# Shaping an antibody interface on CyaY

The target is the iron-sulfur cluster assembly protein CyaY from *Mannheimia succiniciproducens*.

Target sequence: MNIAEFHQNIDQIWDSIEEQLENQDIDADCERQGAVFTITFENRTQIVINKQEPLLELWLASKLGGFHFSYKNGDWLNYEGKRFWDCLAQACAAHGEEVSFA

Starting antibody Fv, numbered sequentially along each chain: VH: QVQLQESGPGLVKPSQTLSLTCSFSGFSLTNVYVAIGWIRQPSGKGLEWLAHILGKGRIDYNPSLKSRLTISKDTSKNQVSLKITSVTAADTAVYFCARNNLLINGLDSWGQGTLVTVSS VL: DIQMTQSTSSLSASVGDRVTITCRASQSINGDLNWYQQKPGKAVKLLIYWAKNLYSGVPSRFSGSGSGTDYTLTISSLQQEDFATYFCQQTLGKAVTFGQGTKLEIK

Predicted structure:
């Protein structure tokens, strides 16, 4: 995965997050600022997702802690082999929102 | 160094509008991880949350007071203002502004407070 | 609104004592609870966030615990500077609410 593919892939993930939260009527606001994507919930708690370009990594921070993902065979996986989308759903649940990501 | 300071009129007559200003330094509301909150404390009593404003402009009011509250910001001046309309003696309190660190959802820096007395 | 109750309004203790302060929520708040310290003429200080996490610069003699509806702040060995009023705050709801406060006084 080169740098251009890295940005394009993650930008599509961010688009998909916004779309899926909207389609499921989740009470949350999304904001993009540079390499950072922020989800703010109704109670003002946040999930922060950021691009780590030097490492070609996708990072996720929430009430559950920090997780780092690398792109392998079509999926973003952490060191335990967990998928980004599954970890994001668990994080949303911890912040009070049940969300299914496809 | 993060600092916040409240300023207000000290004395306000019943039925008038109370206007407060929070001036802060050491951070900016362009930071998406912070908000400014207003909290008040009547003499010898507990804390009552009034409102939050986020840098992007999202506003949350205490629902029991929402009809009387207006919060606004001037990001370039590092100031947040709060107005409370139609004040009564029940609005007599020390008024605080504080920074909400949204990453932990905690009020991690407070001003010293300003006393406002509503009296005829 | 989620109501927060600190059933003890005032507590007397001596330097060196172990002190616990309790806070109860009207519903489960999933650990979304903060503790604050207030002294006259001083800025309010955040002590604990998310029930048990010590805020930066807070002495390690402070700790938080609890889950569901019941939460405690503990001071393991009371110091002279710890005489203050302590408030809990829930942050689960959009509307923020505080407990009434517990004043910790010298015995």
């Amino acid at each position: 995965m080169n740098i251009a593919e890295f940005h394009q892939n993650i930008d599509q993930i961010w688009d998909s997050i916004e779309e899926q939260l909207e389609n499921q009527d989740i009470d949350a606001d999304c904001e993009r600022q540079g390499a950072v994507f922020t989800i703010t919930f109704e109670n003002r708690t946040q999930i922060v997702i950021n691009k780590q370009e030097p490492l070609l990594e996708l990072w996720l921070a929430s009430k559950l802690g920090g997780f780092h993902f690398s792109y392998k065979n079509g999926d973003w996986l952490n060191y335990e082999g967990k998928r980004f989308w599954d970890c994001l759903a668990q994080a949303c649940a911890a912040h009070g929102e049940e969300v299914s990501f496809a | 160094q993060v600092q916040l300071q409240e300023s207000g009129p000290g004395l306000v007559k019943p039925s008038q509008t109370l206007s407060l200003t929070c001036s802060f330094s050491g951070f900016s509301l362009t930071n998406v991880y912070v908000a400014i909150g207003w909290i008040r404390q009547p003499s010898g009593k507990g804390l009552e949350w009034l409102a939050h404003i986020l840098g992007k402009g999202r506003i949350d009011y205490n629902p029991s007071l929402k009809s009387r509250l207006t919060i606004s910001k001037d990001t370039s001046k590092n100031q947040v203002s709060l107005k409370i309309t139609s004040v009564t003696a029940a609005d007599t309190a020390v008024y605080f502004c504080a920074r909400n660190n949204l990453l932990i959802n905690g009020l991690d820096s407070w001003g010293q407070g300003t006393l406002v007395t509503v009296s005829s | 609104d989620i109501q927060m109750t600190q059933s003890t309004s005032s507590l007397s203790a001596s330097v060196g004592d172990r002190v616990t302060i309790t806070c109860r929520a009207s519903q489960s708040i999933n650990g979304d609870l903060n503790w604050y310290q207030q002294k006259p003429g001083k800025a309010v200080k955040l002590l604990i966030y998310w029930a048990k996490n010590l805020y930066s610069g807070v002495p390690s003699r402070f700790s938080g615990s609890g889950s569901g509806t019941d939460y405690t702040l503990t001071i393991s060995s009371l110091q002279q500077e710890d005489f203050a009023t302590y408030f809990c705050q829930q942050t689960l709801g959009k509307a923020v609410t505080f407990g009434q406060g517990t004043k910790l006084e010298i015995k």

Every structure and binding outcome here is a computed prediction, not a measurement.

## The loops around target Asn43 and Arg44

In round 1, heavy-chain N105Y yields a far looser predicted binder than the starting design, our first incumbent. Asn105, in CDR-H3, hydrogen-bonds to the backbone of target Asn43 and rests against target Thr45. The tyrosine variant cannot be placed reliably, perhaps because its ring is too big for this spot.

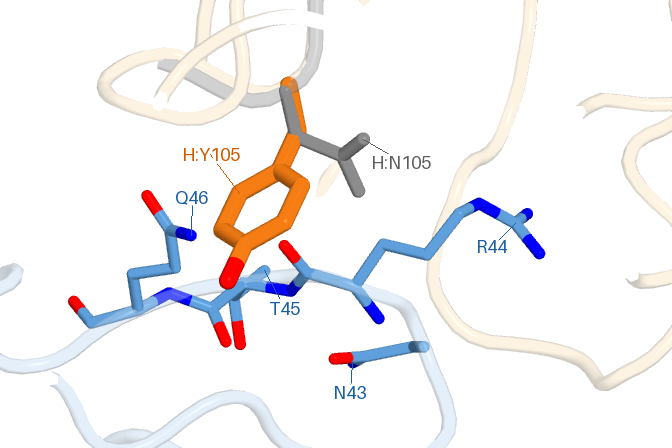
Heavy-chain N105Y is overlaid on the earlier pose near target Asn43 and Thr45, with the old side chain gray, the new one orange and target residues blue. Here and below, any dashes link polar atoms that lie close in one sampled model; the discussion ignores those that don't recur across predictions.

In round 2, light-chain N30P+L92Y+K94L makes the modeled binder much less sticky. The original residues use their backbones to hydrogen-bond to target Lys63, Asn43 and Arg44, respectively. Proline could distort CDR-L1, but without a dependable structure or separate edits, no one change takes the blame.

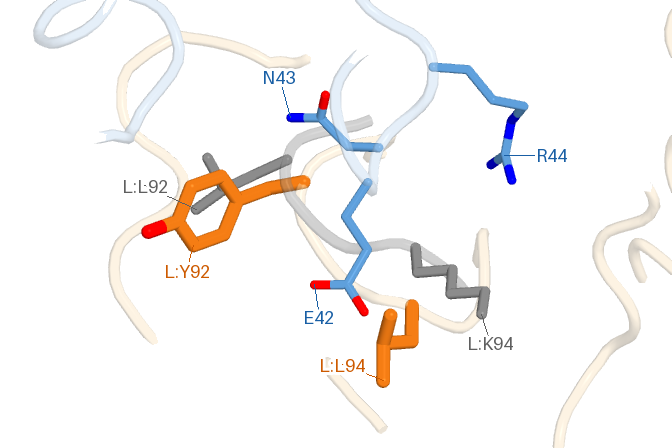
Light-chain L92Y+K94L is overlaid on the earlier pose beside target Glu42, Asn43 and Arg44.

Round 3 models heavy-chain D60L with light-chain T91S+G93M, and the combination appears to impair binding severely. Heavy-chain Asp60 forms a salt bridge with target Arg44, while the light-chain residues only graze target Asn43 or Arg44. Lost charge pairing or crowding by methionine could matter, though the new contacts are uncertain.

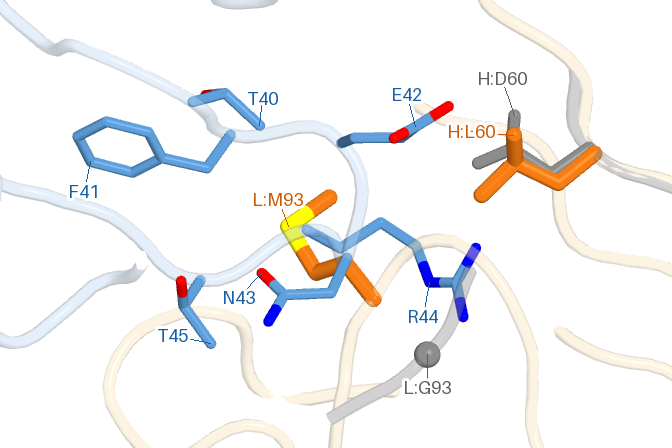
Heavy-chain D60L and light-chain G93M are overlaid on the earlier pose near target Asn43 and Arg44.

## The target's strands and neighboring loops

Compared with the incumbent, round 4's heavy-chain K56N shows a loss of predicted affinity. Lys56, in CDR-H2, lies against target Glu31. The shorter, neutral asparagine may give up that contact, but no trustworthy structure confirms this.

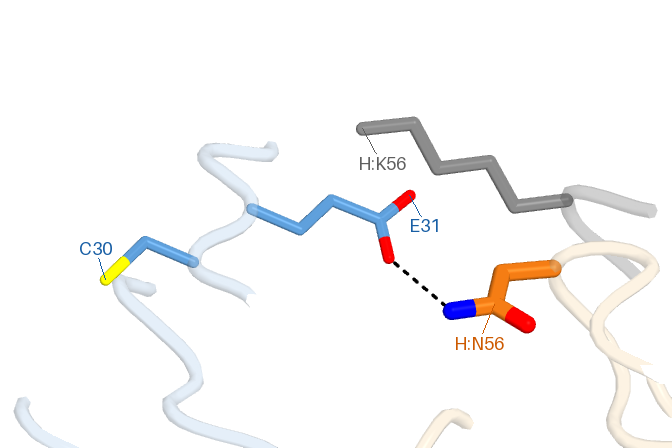
Heavy-chain K56N appears beside target Cys30 and Glu31.

Heavy-chain N105H, applied in round 5, yields a much weaker predicted binder. Like tyrosine, histidine leaves the complex poorly defined. The shared result suggests that a compact amide reaches the backbone of target Asn43 in a way these rings cannot.

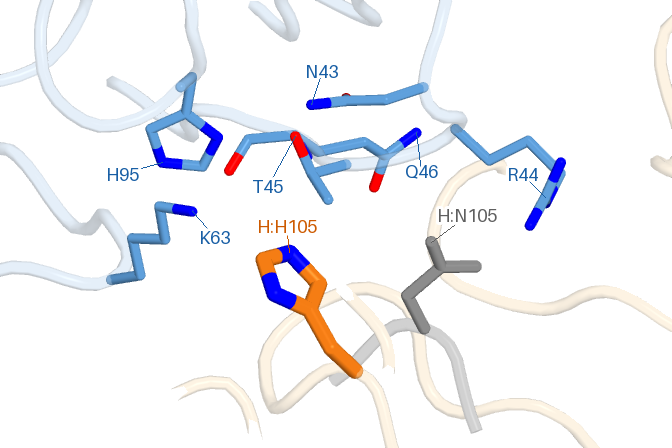
Heavy-chain N105H is shown with target Asn43, Thr45 and Lys63.

In round 6, heavy-chain R58Q renders the binder far less sticky in the model. Arg58 extends from CDR-H2 to hydrogen-bond with the backbone of target Phe41 and Glu42. Glutamine's placement is unresolved, but it probably lacks the reach and charge to substitute.

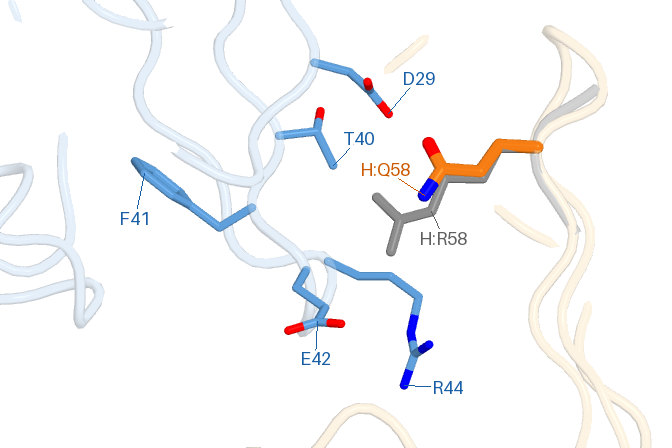
Heavy-chain R58Q is overlaid on the earlier pose near target Asp29, Phe41 and Glu42.

Round 7 tries light-chain N30D, which is predicted to impair binding sharply. Asn30, in CDR-L1, hydrogen-bonds to target Lys63 through its backbone. Aspartate could in principle keep that bond and attract the lysine, so the known contacts do not explain the loss.

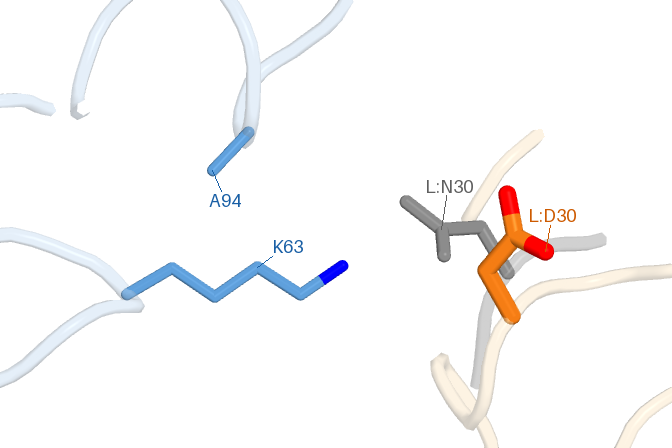
Light-chain N30D appears with target Lys63 and Ala94.

Against the incumbent, the round 8 binder carrying heavy-chain L103Q loses predicted affinity. Leu103, in CDR-H3, only brushes target Gln46 and Val48, and the variant has no reliable placement. Leucine may supply a little hydrophobic cover or help shape its own loop.

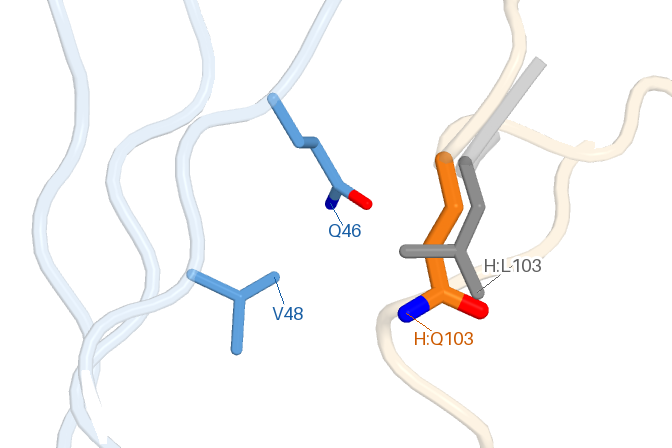
Heavy-chain L103Q is shown beside target Gln46 and Val48.

## CDR-H1, CDR-H2 and CDR-L3

In round 9, heavy-chain V32P+K56S with light-chain L92K yields a tighter predicted binder and becomes the incumbent. Heavy-chain Pro32 keeps the backbone hydrogen bond to target Gln46 but loses valine's packing against target Glu31, which heavy-chain Ser56 now hardly reaches. Light-chain Lys92 retains the backbone bond to target Asn43. These contacts do not account for the gain, and no edit can be credited alone.

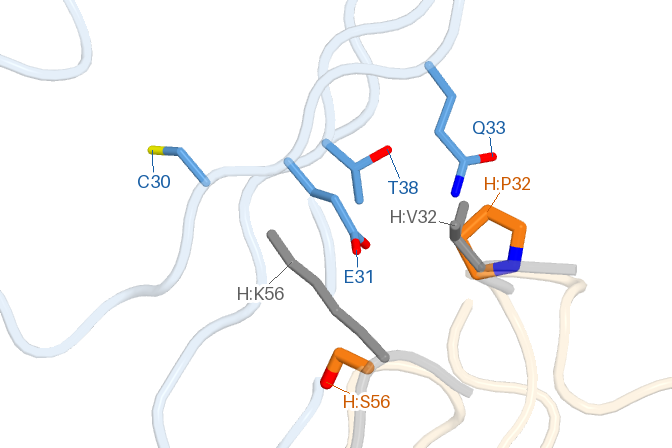
Heavy-chain V32P+K56S appears near target Glu31 and Gln33.

In round 10, heavy-chain N31T+D60L with light-chain K94S leaves the modeled binder much less sticky. Heavy-chain Asn31 has no consistent contact, but heavy-chain Asp60 pairs with target Arg44, and light-chain Lys94 lies along target Glu42. The replacements cannot be located with confidence. D60L has now appeared in two large losses, always alongside other edits.

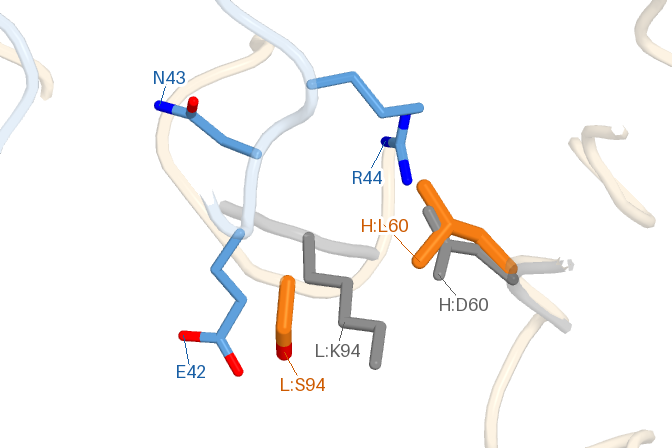
Heavy-chain D60L and light-chain K94S are overlaid on the earlier pose beside target Glu42 and Arg44.

Round 11 models heavy-chain D60W, which appears to leave binding about the same, so the incumbent stays. The salt bridge disappears, but tryptophan lies against target Thr40, Glu42 and Arg44 and hydrogen-bonds to the Glu42 backbone. Heavy-chain Arg58 trades its bonds to the target backbone for salt bridges with target Asp27 and Glu42, while heavy-chain Leu54 loses its packing on target Arg44. The new contacts seem to offset the lost ones, so the original salt bridge looks replaceable.

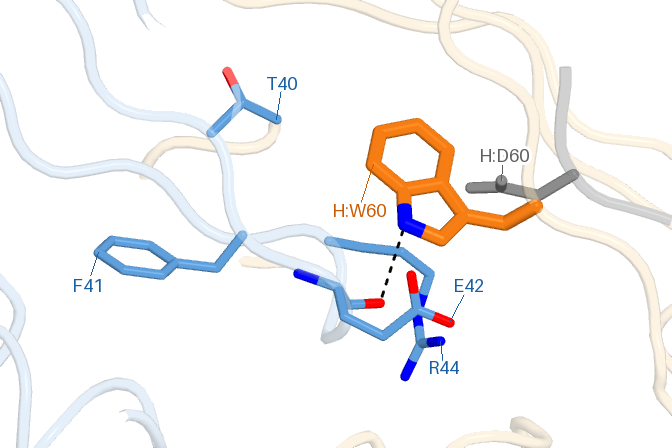
Heavy-chain D60W is shown with target Thr40, Glu42 and Arg44.

Relative to the incumbent, round 12's heavy-chain Y33W gains predicted affinity and is carried forward. Tyrosine at this CDR-H1 position touches target Val48. Tryptophan keeps that contact, extends to target Val36 and hydrogen-bonds to target Thr38. Its broad ring and NH donor plausibly suit a strand surface where valines sit beside a hydroxyl group.

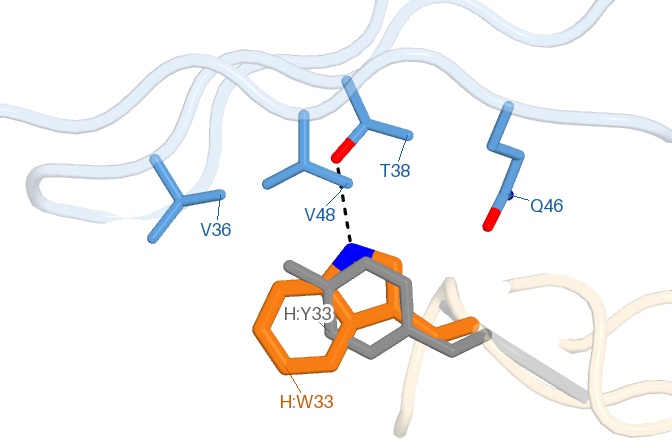
Heavy-chain Y33W appears with target Val36, Thr38 and Val48.

## Around target Lys63 and Gln46

Light-chain D32Q, applied in round 13, yields a far looser predicted binder. Asp32, in CDR-L1, makes a salt bridge with target Lys63. Glutamine is polar but neutral, so the missing charge is a likely cause, although the variant's bound structure is uncertain.

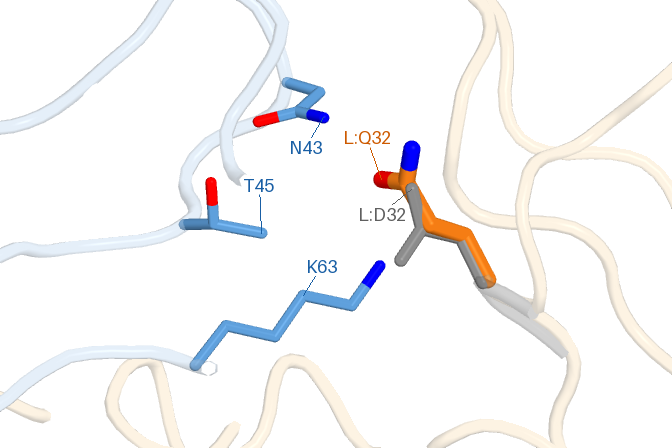
Light-chain D32Q is overlaid on the earlier pose near target Asn43, Thr45 and Lys63.

In round 14, heavy-chain T30H+N100D+L102T makes the binder far less sticky by prediction. Thr30 and Asn100 only skim target Gln33 and Arg44, respectively, whereas Leu102 sits against target Gln46. Shortening that leucine may cost packing, but no dependable complex emerges and the edits cannot be separated.

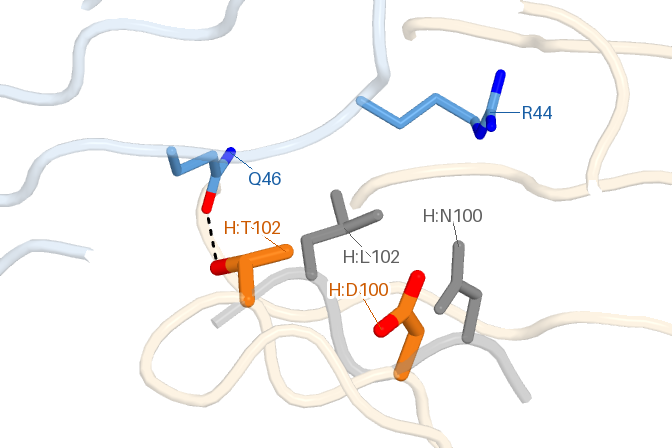
Heavy-chain N100D+L102T is shown beside target Arg44 and Gln46.

Round 15 models light-chain D32I, and it appears to weaken binding greatly. Isoleucine cannot form the salt bridge to target Lys63, and the complex is again ill defined. With polar and hydrophobic replacements both faring badly, the negative charge looks important here.

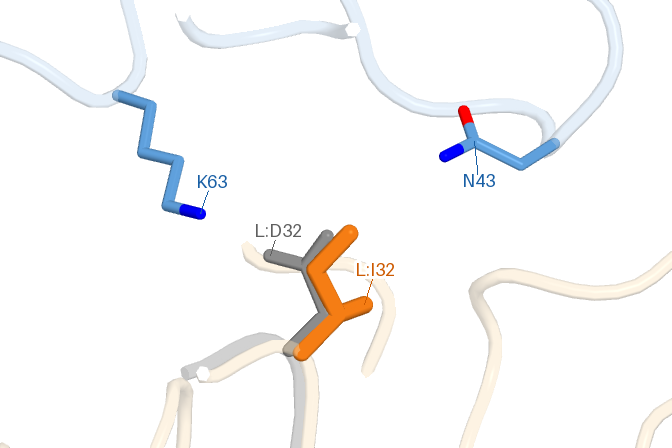
Light-chain D32I is overlaid on the earlier pose beside target Asn43 and Lys63.

Compared with the incumbent, round 16's heavy-chain H52E+L102N with light-chain W50E shows a large loss of predicted affinity. Heavy-chain Glu52 and light-chain Glu50 replace ring packing with salt bridges to target Arg44 and Lys63, respectively. Heavy-chain Asn102 still touches target Gln46 and adds a hydrogen bond between their backbones.

The binder also shifts. Heavy-chain Leu103 now meets target Ala61 and Ser62, but heavy-chain Pro32 loses its bond to target Gln46, and heavy-chain Trp33 leaves target Val36. Exposed salt bridges compete with water, so they may not repay the lost packing and altered fit.

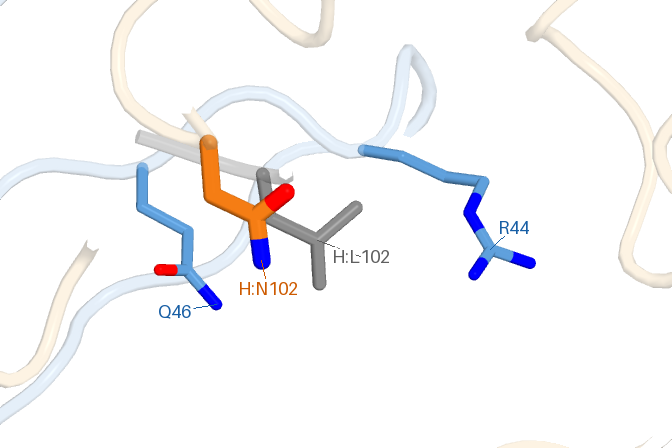
Heavy-chain L102N appears with target Arg44 and Gln46.

## The heavy chain along the target's strands

In round 17, heavy-chain P32V yields a tighter predicted binder and takes over as the incumbent. The restored valine keeps the contact with target Gln33 and the backbone bond to target Gln46, and it again meets target Glu31. That packing, or a less constrained loop, may outweigh heavy-chain Trp33 losing touch with target Val48. The result also hints that round 9's gain comes from its other edits, though heavy-chain position 33 has changed since then.

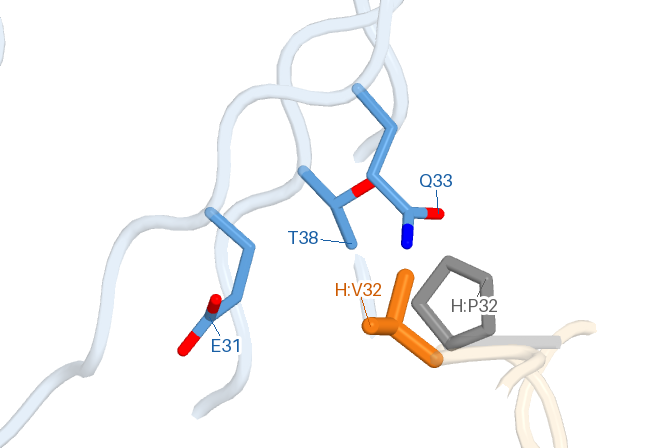
Heavy-chain P32V is shown near target Glu31, Gln33 and Thr38.

In round 18, heavy-chain L54W+R58G+L102N renders the modeled binder much less sticky. Leu54 and Leu102 lean on target Arg44 and Gln46, while Arg58 bonds to the backbone of target Phe41 and Glu42 and, in this incumbent, pairs with target Asp29. Glycine can supply none of arginine's side-chain contacts. That fits round 6, but the variant's placement is uncertain and the other edits may contribute.

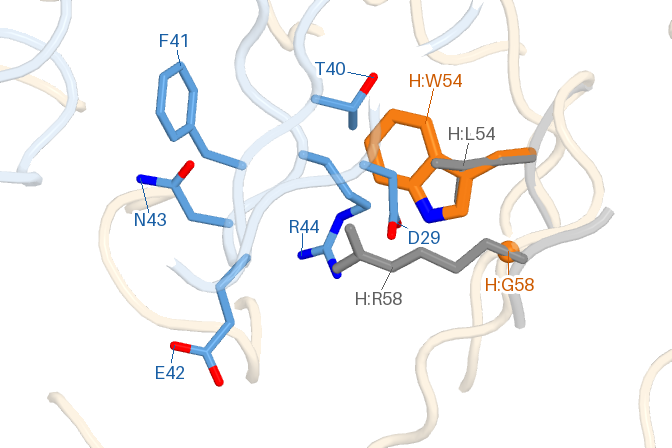
Heavy-chain L54W+R58G is overlaid on the earlier pose near target Asp29, Glu42 and Arg44.

## The whole interface

The best design is the round 17 variant, predicted to bind far better than the start. It carries heavy-chain Y33W+K56S and light-chain L92K.

Final sequence: VH: QVQLQESGPGLVKPSQTLSLTCSFSGFSLTNVWVAIGWIRQPSGKGLEWLAHILGSGRIDYNPSLKSRLTISKDTSKNQVSLKITSVTAADTAVYFCARNNLLINGLDSWGQGTLVTVSS VL: DIQMTQSTSSLSASVGDRVTITCRASQSINGDLNWYQQKPGKAVKLLIYWAKNLYSGVPSRFSGSGSGTDYTLTISSLQQEDFATYFCQQTKGKAVTFGQGTKLEIK

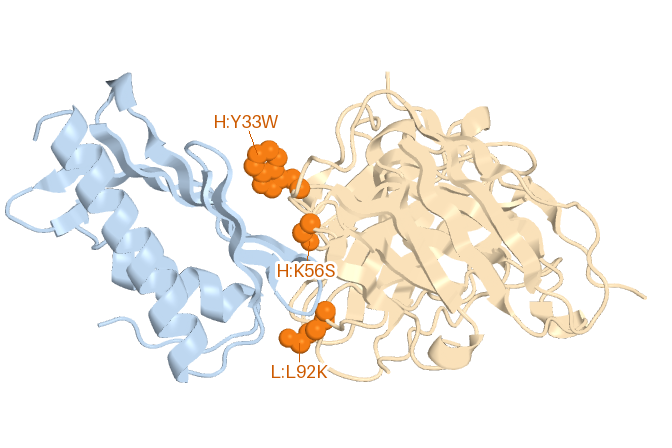
The final complex shows the target in pale blue and the binder in pale orange, with side chains that differ from the start as orange spheres.

Along CyaY's strands, the predictions favor heavy-chain tryptophan at position 33, facing target Val36 and Thr38, and valine at position 32, against target Glu31 and Gln33. For the target backbone from Phe41 to Asn43, they favor hydrogen-bonding side chains of suitable length: a long arginine at heavy-chain 58 and a compact asparagine at heavy-chain 105. Target Lys63 is best served by a negatively charged aspartate at light-chain 32, with asparagine kept at light-chain 30.

Combined edits give weaker support for keeping heavy-chain His52, Leu54 and Leu102 and light-chain Trp50 as packing partners. Heavy-chain 60 accepts either aspartate or tryptophan beside target Arg44.

The predictions argue against rings at heavy-chain 105, shorter side chains at heavy-chain 58, asparagine at heavy-chain 56, glutamine at heavy-chain 103 and neutral residues at light-chain 32. They also suggest caution about trading aromatic packing for extra salt bridges, even where a target charge is within reach.